# Shaping a minibinder against an FMN reductase-like protein

An exposed strand edge, an alanine-rich helix face and an acidic loop pose a mixed chemical problem. A binder has to satisfy backbone hydrogen-bonding groups, cover small nonpolar side chains and accommodate charged neighbours all at once. Here that surface belonged to an NADPH-dependent FMN reductase-like domain-containing protein, and its partner was a 63-residue minibinder.

Target sequence: MAKLLVFSGSTRANSLNAKLAAAAAAIAQQQGADVTLINLADYPASIYNGDDETANGIPESIRQLKKIMAAHDGFIISSPEYNGHIPPLLSNTFSWASRAENDETGMVAYTGKKAAIMGASPGRLGGIRMLPRLRDTLAELGITVVPGFVTLPMATSAFADDGALTNEAAATSTHSLVQRLIASCNA

Starting binder sequence: MREMKVIIGGEVHYIKYPGPDDPSPLTEGMTDDQKAEDSYKTLVRGIREILELQAKKKREREQ

Modelled complex:
Amino acid sequence: MAKLLVFSGSTRANSLNAKLAAAAAAIAQQQGADVTLINLADYPASIYNGDDETANGIPESIRQLKKIMAAHDGFIISSPEYNGHIPPLLSNTFSWASRAENDETGMVAYTGKKAAIMGASPGRLGGIRMLPRLRDTLAELGITVVPGFVTLPMATSAFADDGALTNEAAATSTHSLVQRLIASCNA
Amino acid sequence: MREMKVIIGGEVHYIKYPGPDDPSPLTEGMTDDQKAEDSYKTLVRGIREILELQAKKKREREQ
């Protein structure tokens, strides 16, 4: 049984990517994965600075996040794009979670893990520029990103009140992406 | 009954739903496709309810 951790690259209220992450979590659970959904707002960290690490070590919130990540086989990440790139939240979180502590490699949260990635936007692009950059970032950390992004353009009107995706093509694509992730974790 | 774990606001929440082999009066007579759609909607609604509750708690702490 694949253990999957699901989160958004945004902690904004009413985030489109939080909504897409929630739909993907439900789809993955329905497909038989052991899903945990989290919110990165619960794992706050200052902007990474090596002097802060030297003086104070890794923040307790990041230790908790590293433990959760290490306990899962793979990730589903739904992220906004800022200026064509990944959000500062993701970059900063991944920077902190890669730091070694107490003889533990900094890569315990990443090495050998699989990921599926997706994006939602209010405009016509749906995260298409950010997704290759997120893939490259995850690959550098030692994560295998499964093929095929999901992009959800015009996402403001893509969800019912109960949170369900109303765009059938996006729902089908998410289902297929999650199937590939689960298969990759079980291989 | 199956369940999905959600960790938000420092709390662990579980959303419960009937598994494919679990009898339930709410899914009696459904095809497998109908049961799958019902479980999907139960899960997304449960997530929305948890998020709304946590947003409400945050607003109340900040008043």

All structures and binding outcomes here were computed, not measured. Each candidate carried one mutation and was compared with the working design, meaning the best design up to that point.

## 1. K5Y

Binder K5 sat in the first strand, where its backbone hydrogen-bonded with target V35 and L37 and it rested against T36. The takeaway for K5Y was that predicted binding deteriorated sharply, and the mutation was dropped.

Y5 kept only the pairing with target L37. Farther away, binder I47 gained contact with target A26, but binder Y17 lost its hydrogen bond to target Q29, and binder Y40 let go of target A164 and L165. A rigid ring probably fitted this strand edge less easily than a flexible, positively charged chain, disturbing the wider interface.

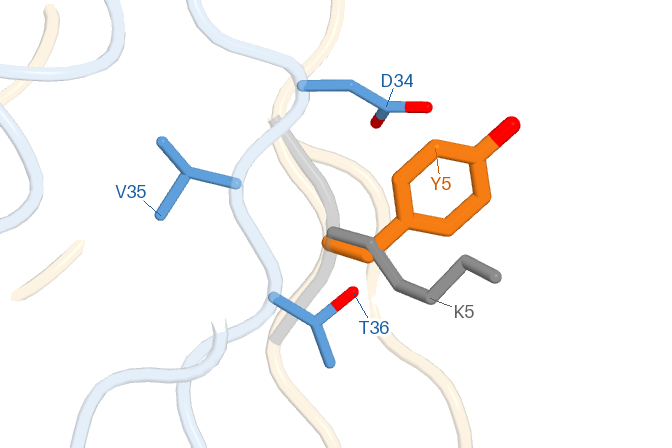
K5Y is shown with the old side chain in gray, the new one in orange, and target D34, V35 and T36 in blue. In every panel, a dashed line is a polar contact in that particular model; the text goes by what most predictions agree on, which may be fewer bonds.

## 2. Y40W

On the binder's helix, Y40 lay against target A26, I27 and A164 and hydrogen-bonded to the backbone of L165. Modelled engagement of the target waned with Y40W, so tyrosine stayed.

W40 touched target A26, Q30 and A164, giving up I27 and the bond to L165. Nearby contacts also shifted, including loss of the bond from binder A36 to target Q30. Tryptophan is larger and lacks tyrosine's hydroxyl, so it may have matched the space between the target's helix and loop less well.

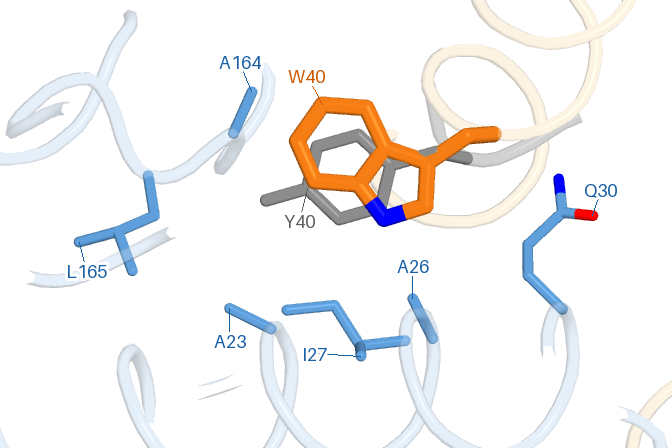
Y40W is shown among target A23, A26, I27, Q30, A164 and L165.

## 3. Y17M

Y17, in the binder's second strand, both leaned on target Q29 and hydrogen-bonded to it. The outcome of Y17M was a large loss of predicted binding, and the candidate was set aside.

M17 made no lasting contact with the target. Methionine offers neither a flat ring nor a hydroxyl to a glutamine amide, and either absence could have contributed.

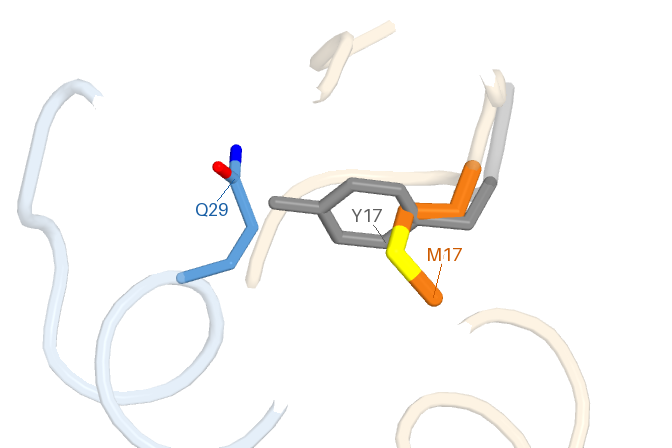
Y17M is shown beside target Q29.

## 4. M4D

Binder M4, in the first strand, nestled among target A25, Q29 and V35. For M4D, predicted affinity went steeply down, and methionine was retained.

The model could not place this candidate on the target reliably, so its contacts were unknown. A plausible explanation was that aspartate removed nonpolar packing and brought a charge to a spot where shedding water would be costly.

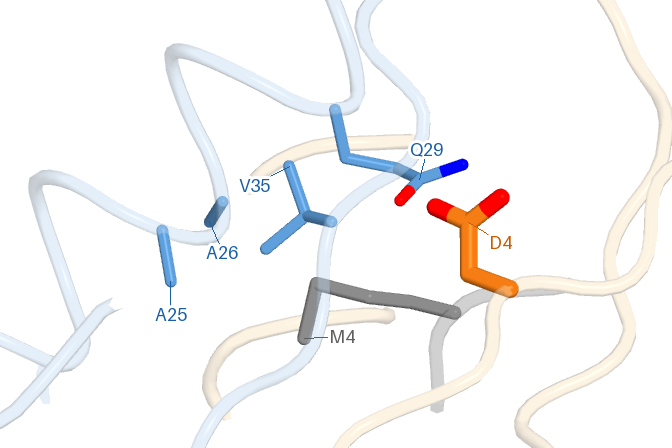
M4D is shown laid onto the working design's pose, near target A25, A26, Q29 and V35.

## 5. I7W

Farther along that strand, binder I7 contacted target T36 and I38 and paired with the backbone of L37. The verdict on I7W was that computed binding deteriorated, leaving the working design as it was.

W7 kept target T36 and L37 and reached I68, but lost I38. Binder K5 also lost its backbone bond to target V35 and its contact with T36. The bulky indole seemed to gain its reach by loosening the neighbouring strand pairing.

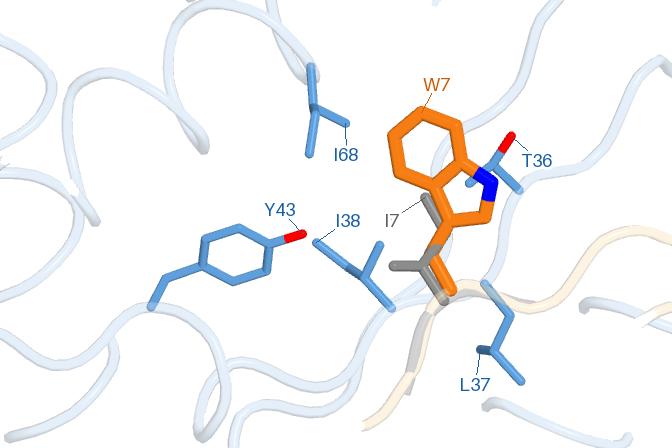
I7W is shown with target T36, L37, I38, Y43 and I68.

## 6. I8W

At the end of the binder's first strand, I8 only grazed target N39 and D42. Predicted engagement of the target intensified with I8W, and this candidate became the working design.

W8 lay across target L37, I38 and N39. New backbone hydrogen bonds linked binder I7 to target N39 and binder G10 to target D42. On the helix, binder Y40 traded target A164 and L165 for Q30, and binder A36 lost its bond to that glutamine. The broad ring probably filled unused space and supported longer strand pairing, outweighing those losses.

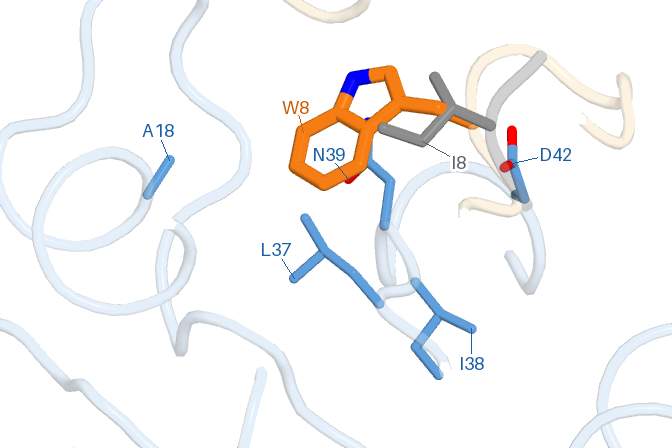
I8W is shown with target A18, L37, I38, N39 and D42.

## 7. S39I

S39, on the binder's helix, hydrogen-bonded to target Q30. The outcome of S39I was a gain in predicted binding, and it was carried forward alongside I8W.

I39 replaced the hydrogen bond with packing against target Q30. Binder A36 now touched and hydrogen-bonded to that same residue, and binder Y40 moved from it back to target A164, although binder R45 lost its packing against target D162. Isoleucine may have helped by covering more of the glutamine, and it also generally suits a helix better than serine does.

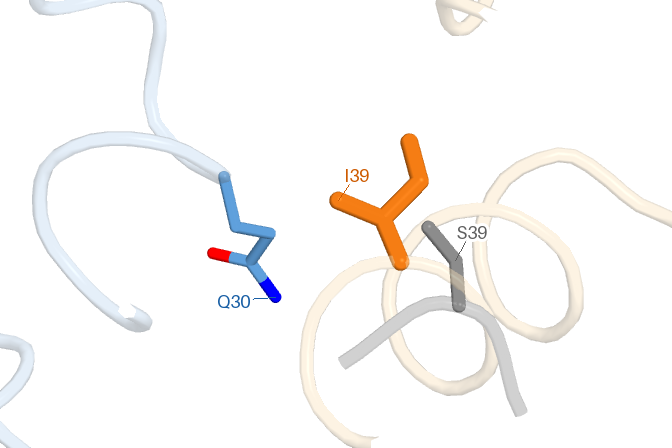
S39I is shown next to target Q30.

## 8. E37D

Binder E37, also on the helix, made only glancing contact with target Q30. Predicted affinity stayed flat for E37D, which was not adopted.

D37 was just as peripheral. Shortening an acidic side chain at the margin of the interface apparently changed little that mattered.

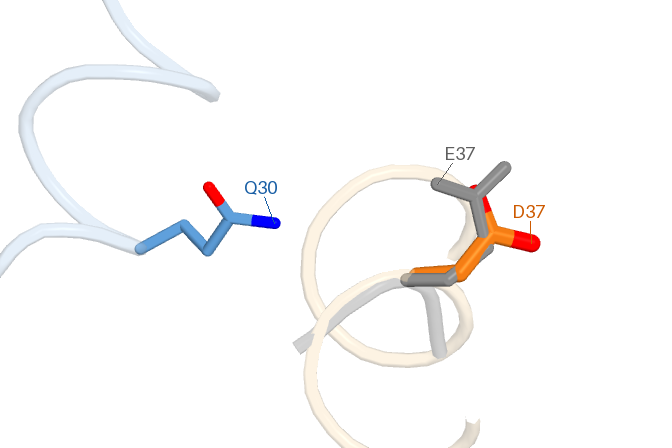
E37D is shown near target Q30.

## 9. R48L

In the working design, R48 on the binder's helix rested against target D161 and D162 and hydrogen-bonded to the D161 backbone. The takeaway for R48L was that modelled binding held steady, so arginine remained.

L48 touched only target D162, and binder A36 lost its bond to target Q30. Arginine beside an acidic loop might look essential, yet this result suggested that its charge and hydrogen bond brought little net benefit.

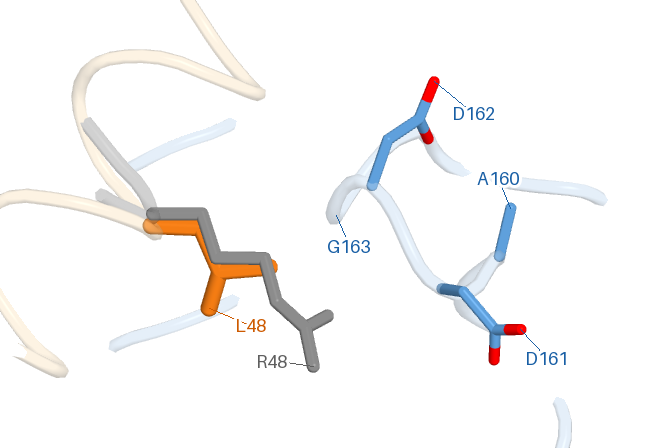
R48L is shown beside target A160, D161, D162 and G163.

## 10. R48K

The same binder arginine, which met target D161 and D162, was changed to lysine. Computed engagement of the target persisted essentially unchanged with R48K, and the mutation was not kept.

K48 reproduced both the packing and the bond to the target D161 backbone. Another long, flexible donor apparently served equally well at this tolerant position.

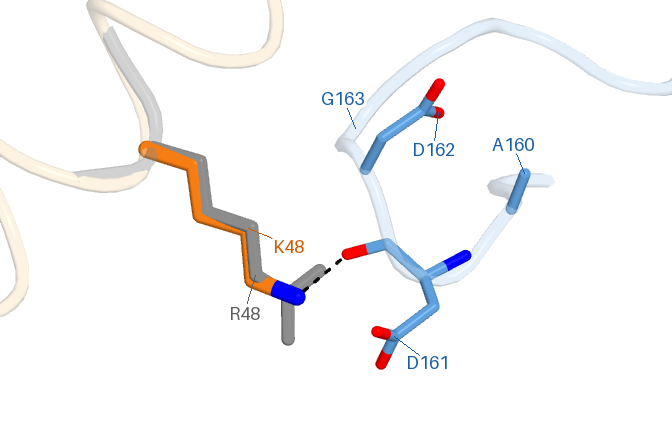
R48K is shown against the target loop from A160 to G163.

## 11. K5R

Binder K5 still paired with the backbone of target V35 and L37 and touched T36. The outcome of K5R was no real change in predicted binding, and lysine stayed.

R5 preserved those contacts and added a salt bridge to target D34 and a hydrogen bond to T36. Such polar interactions compete with water, which may explain why they brought no clear gain. Taken with K5Y, this suggested a preference for a flexible, basic side chain that leaves the backbone pairing intact.

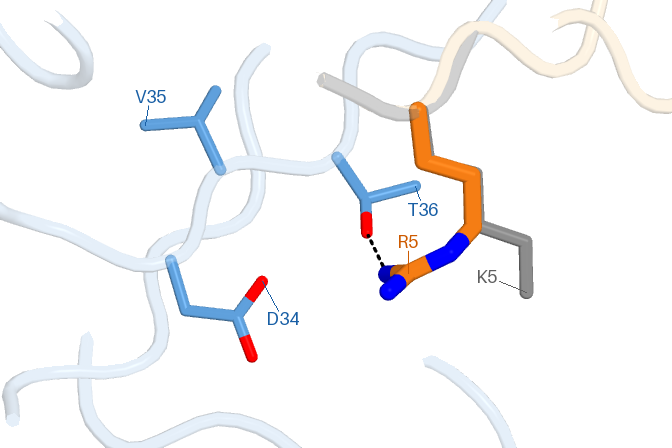
K5R is shown with target D34, V35 and T36.

## 12. R48Q

R48Q put a neutral amide in place of the binder arginine that lay against target D161 and D162. Predicted affinity registered as about level, so the working design stood.

Q48 hydrogen-bonded to the backbone of target D161 and G163 and touched D162, while binder R45 lost its backbone bond to target D162. With leucine, lysine and glutamine all comparable to arginine, position 48 appeared to demand no particular chemistry among those tried.

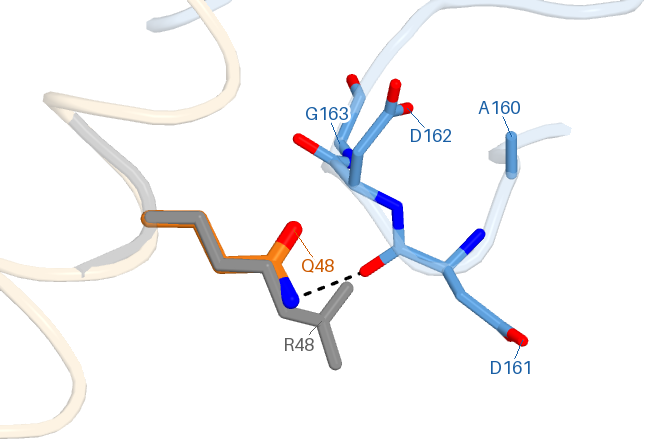
R48Q is shown near target A160, D161, D162 and G163.

## 13. I7V

Binder I7 now paired with the backbone of target L37 and N39 while contacting T36 and I38. The verdict on I7V was that expected binding held steady, and isoleucine was retained.

V7 lost target T36 but kept I38 and the backbone bonds. Set beside I7W, this implied that a compact, beta-branched residue, well suited to a strand, mattered more than extra reach.

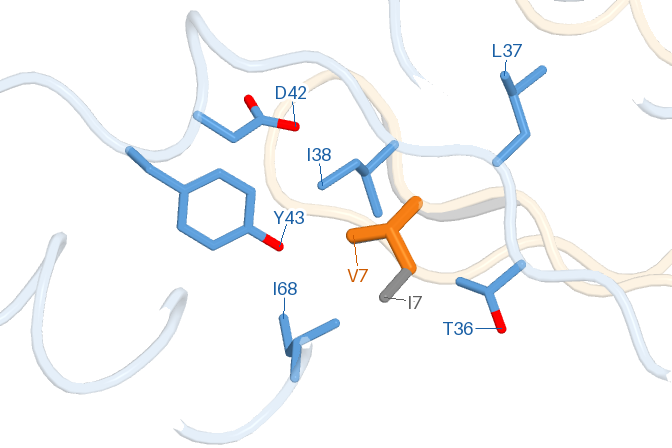
I7V is shown with target T36, L37, I38, D42, Y43 and I68.

## 14. L43R

L43, on the binder's helix, sat against target A26 and Q29. Predicted engagement of the target waned severely with L43R, and the mutation was discarded.

R43 still touched both residues, but binder A36 and I39 lost their packing against target Q30, and binder K41 lost target A164. Accommodating a long, charged side chain against the target's alanine probably unsettled the fit between the helices.

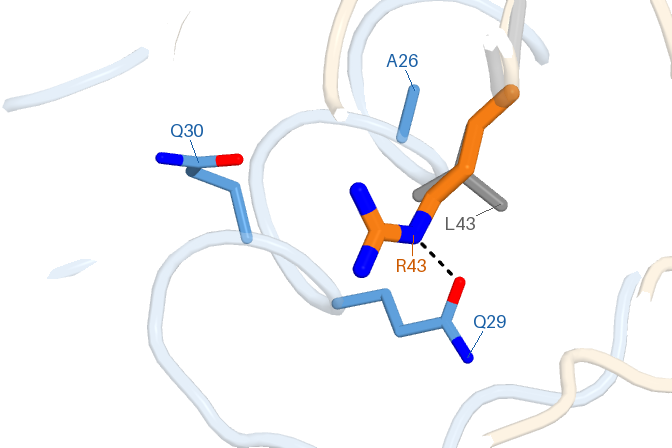
L43R is shown facing target A26, Q29 and Q30.

## 15. A36Y

Binder A36, earlier in the helix, touched target Q30 and hydrogen-bonded to it through the backbone. The outcome of A36Y was no real change in computed binding, so alanine stayed.

Y36 made the same contacts and no others. The backbone bond did not require alanine, and the added ring apparently found nothing further to hold.

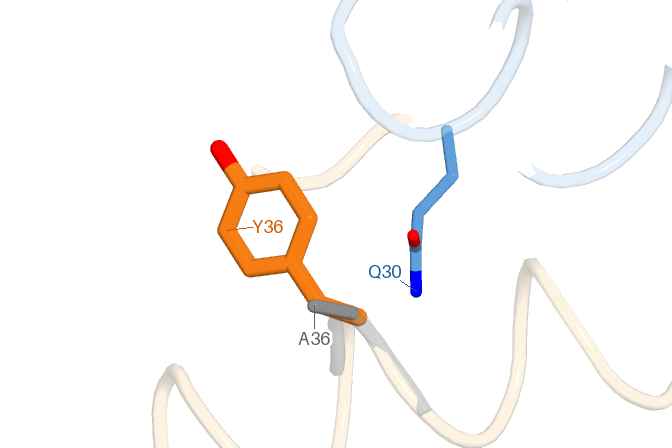
A36Y is shown beside target Q30.

## The best design and what this target wants

The best design carried I8W and S39I. It was predicted to bind far better than the starting design, and its interface was modelled with confidence, including the hydrogen bond from binder Y40 to target L165.

Final binder sequence: MREMKVIWGGEVHYIKYPGPDDPSPLTEGMTDDQKAEDIYKTLVRGIREILELQAKKKREREQ

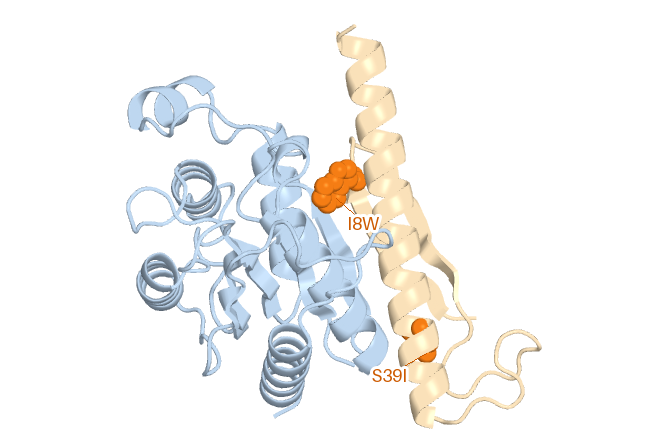
The final complex is shown with the target in pale blue, the binder in pale orange, and the side chains introduced by I8W and S39I as orange spheres.

The predictions favored a binder strand paired along target V35 to N39. On that strand, they preferred nonpolar methionine at position 4, flexible lysine or arginine at 5, compact isoleucine or valine at 7, and a broad tryptophan at 8. Against the target's helix, they favored tyrosines able to pack and hydrogen-bond at binder positions 17 and 40, with aliphatic isoleucine at 39 and leucine at 43. Binder positions 36, 37 and 48 tolerated the replacements tried.

The changes to avoid, by these predictions, were charged residues like aspartate at binder position 4 or arginine at 43, bulky rings at 5 or 7, and replacements that stripped either tyrosine of its contacts. Added bulk seemed useful where it covered more target surface while preserving the strand pairing.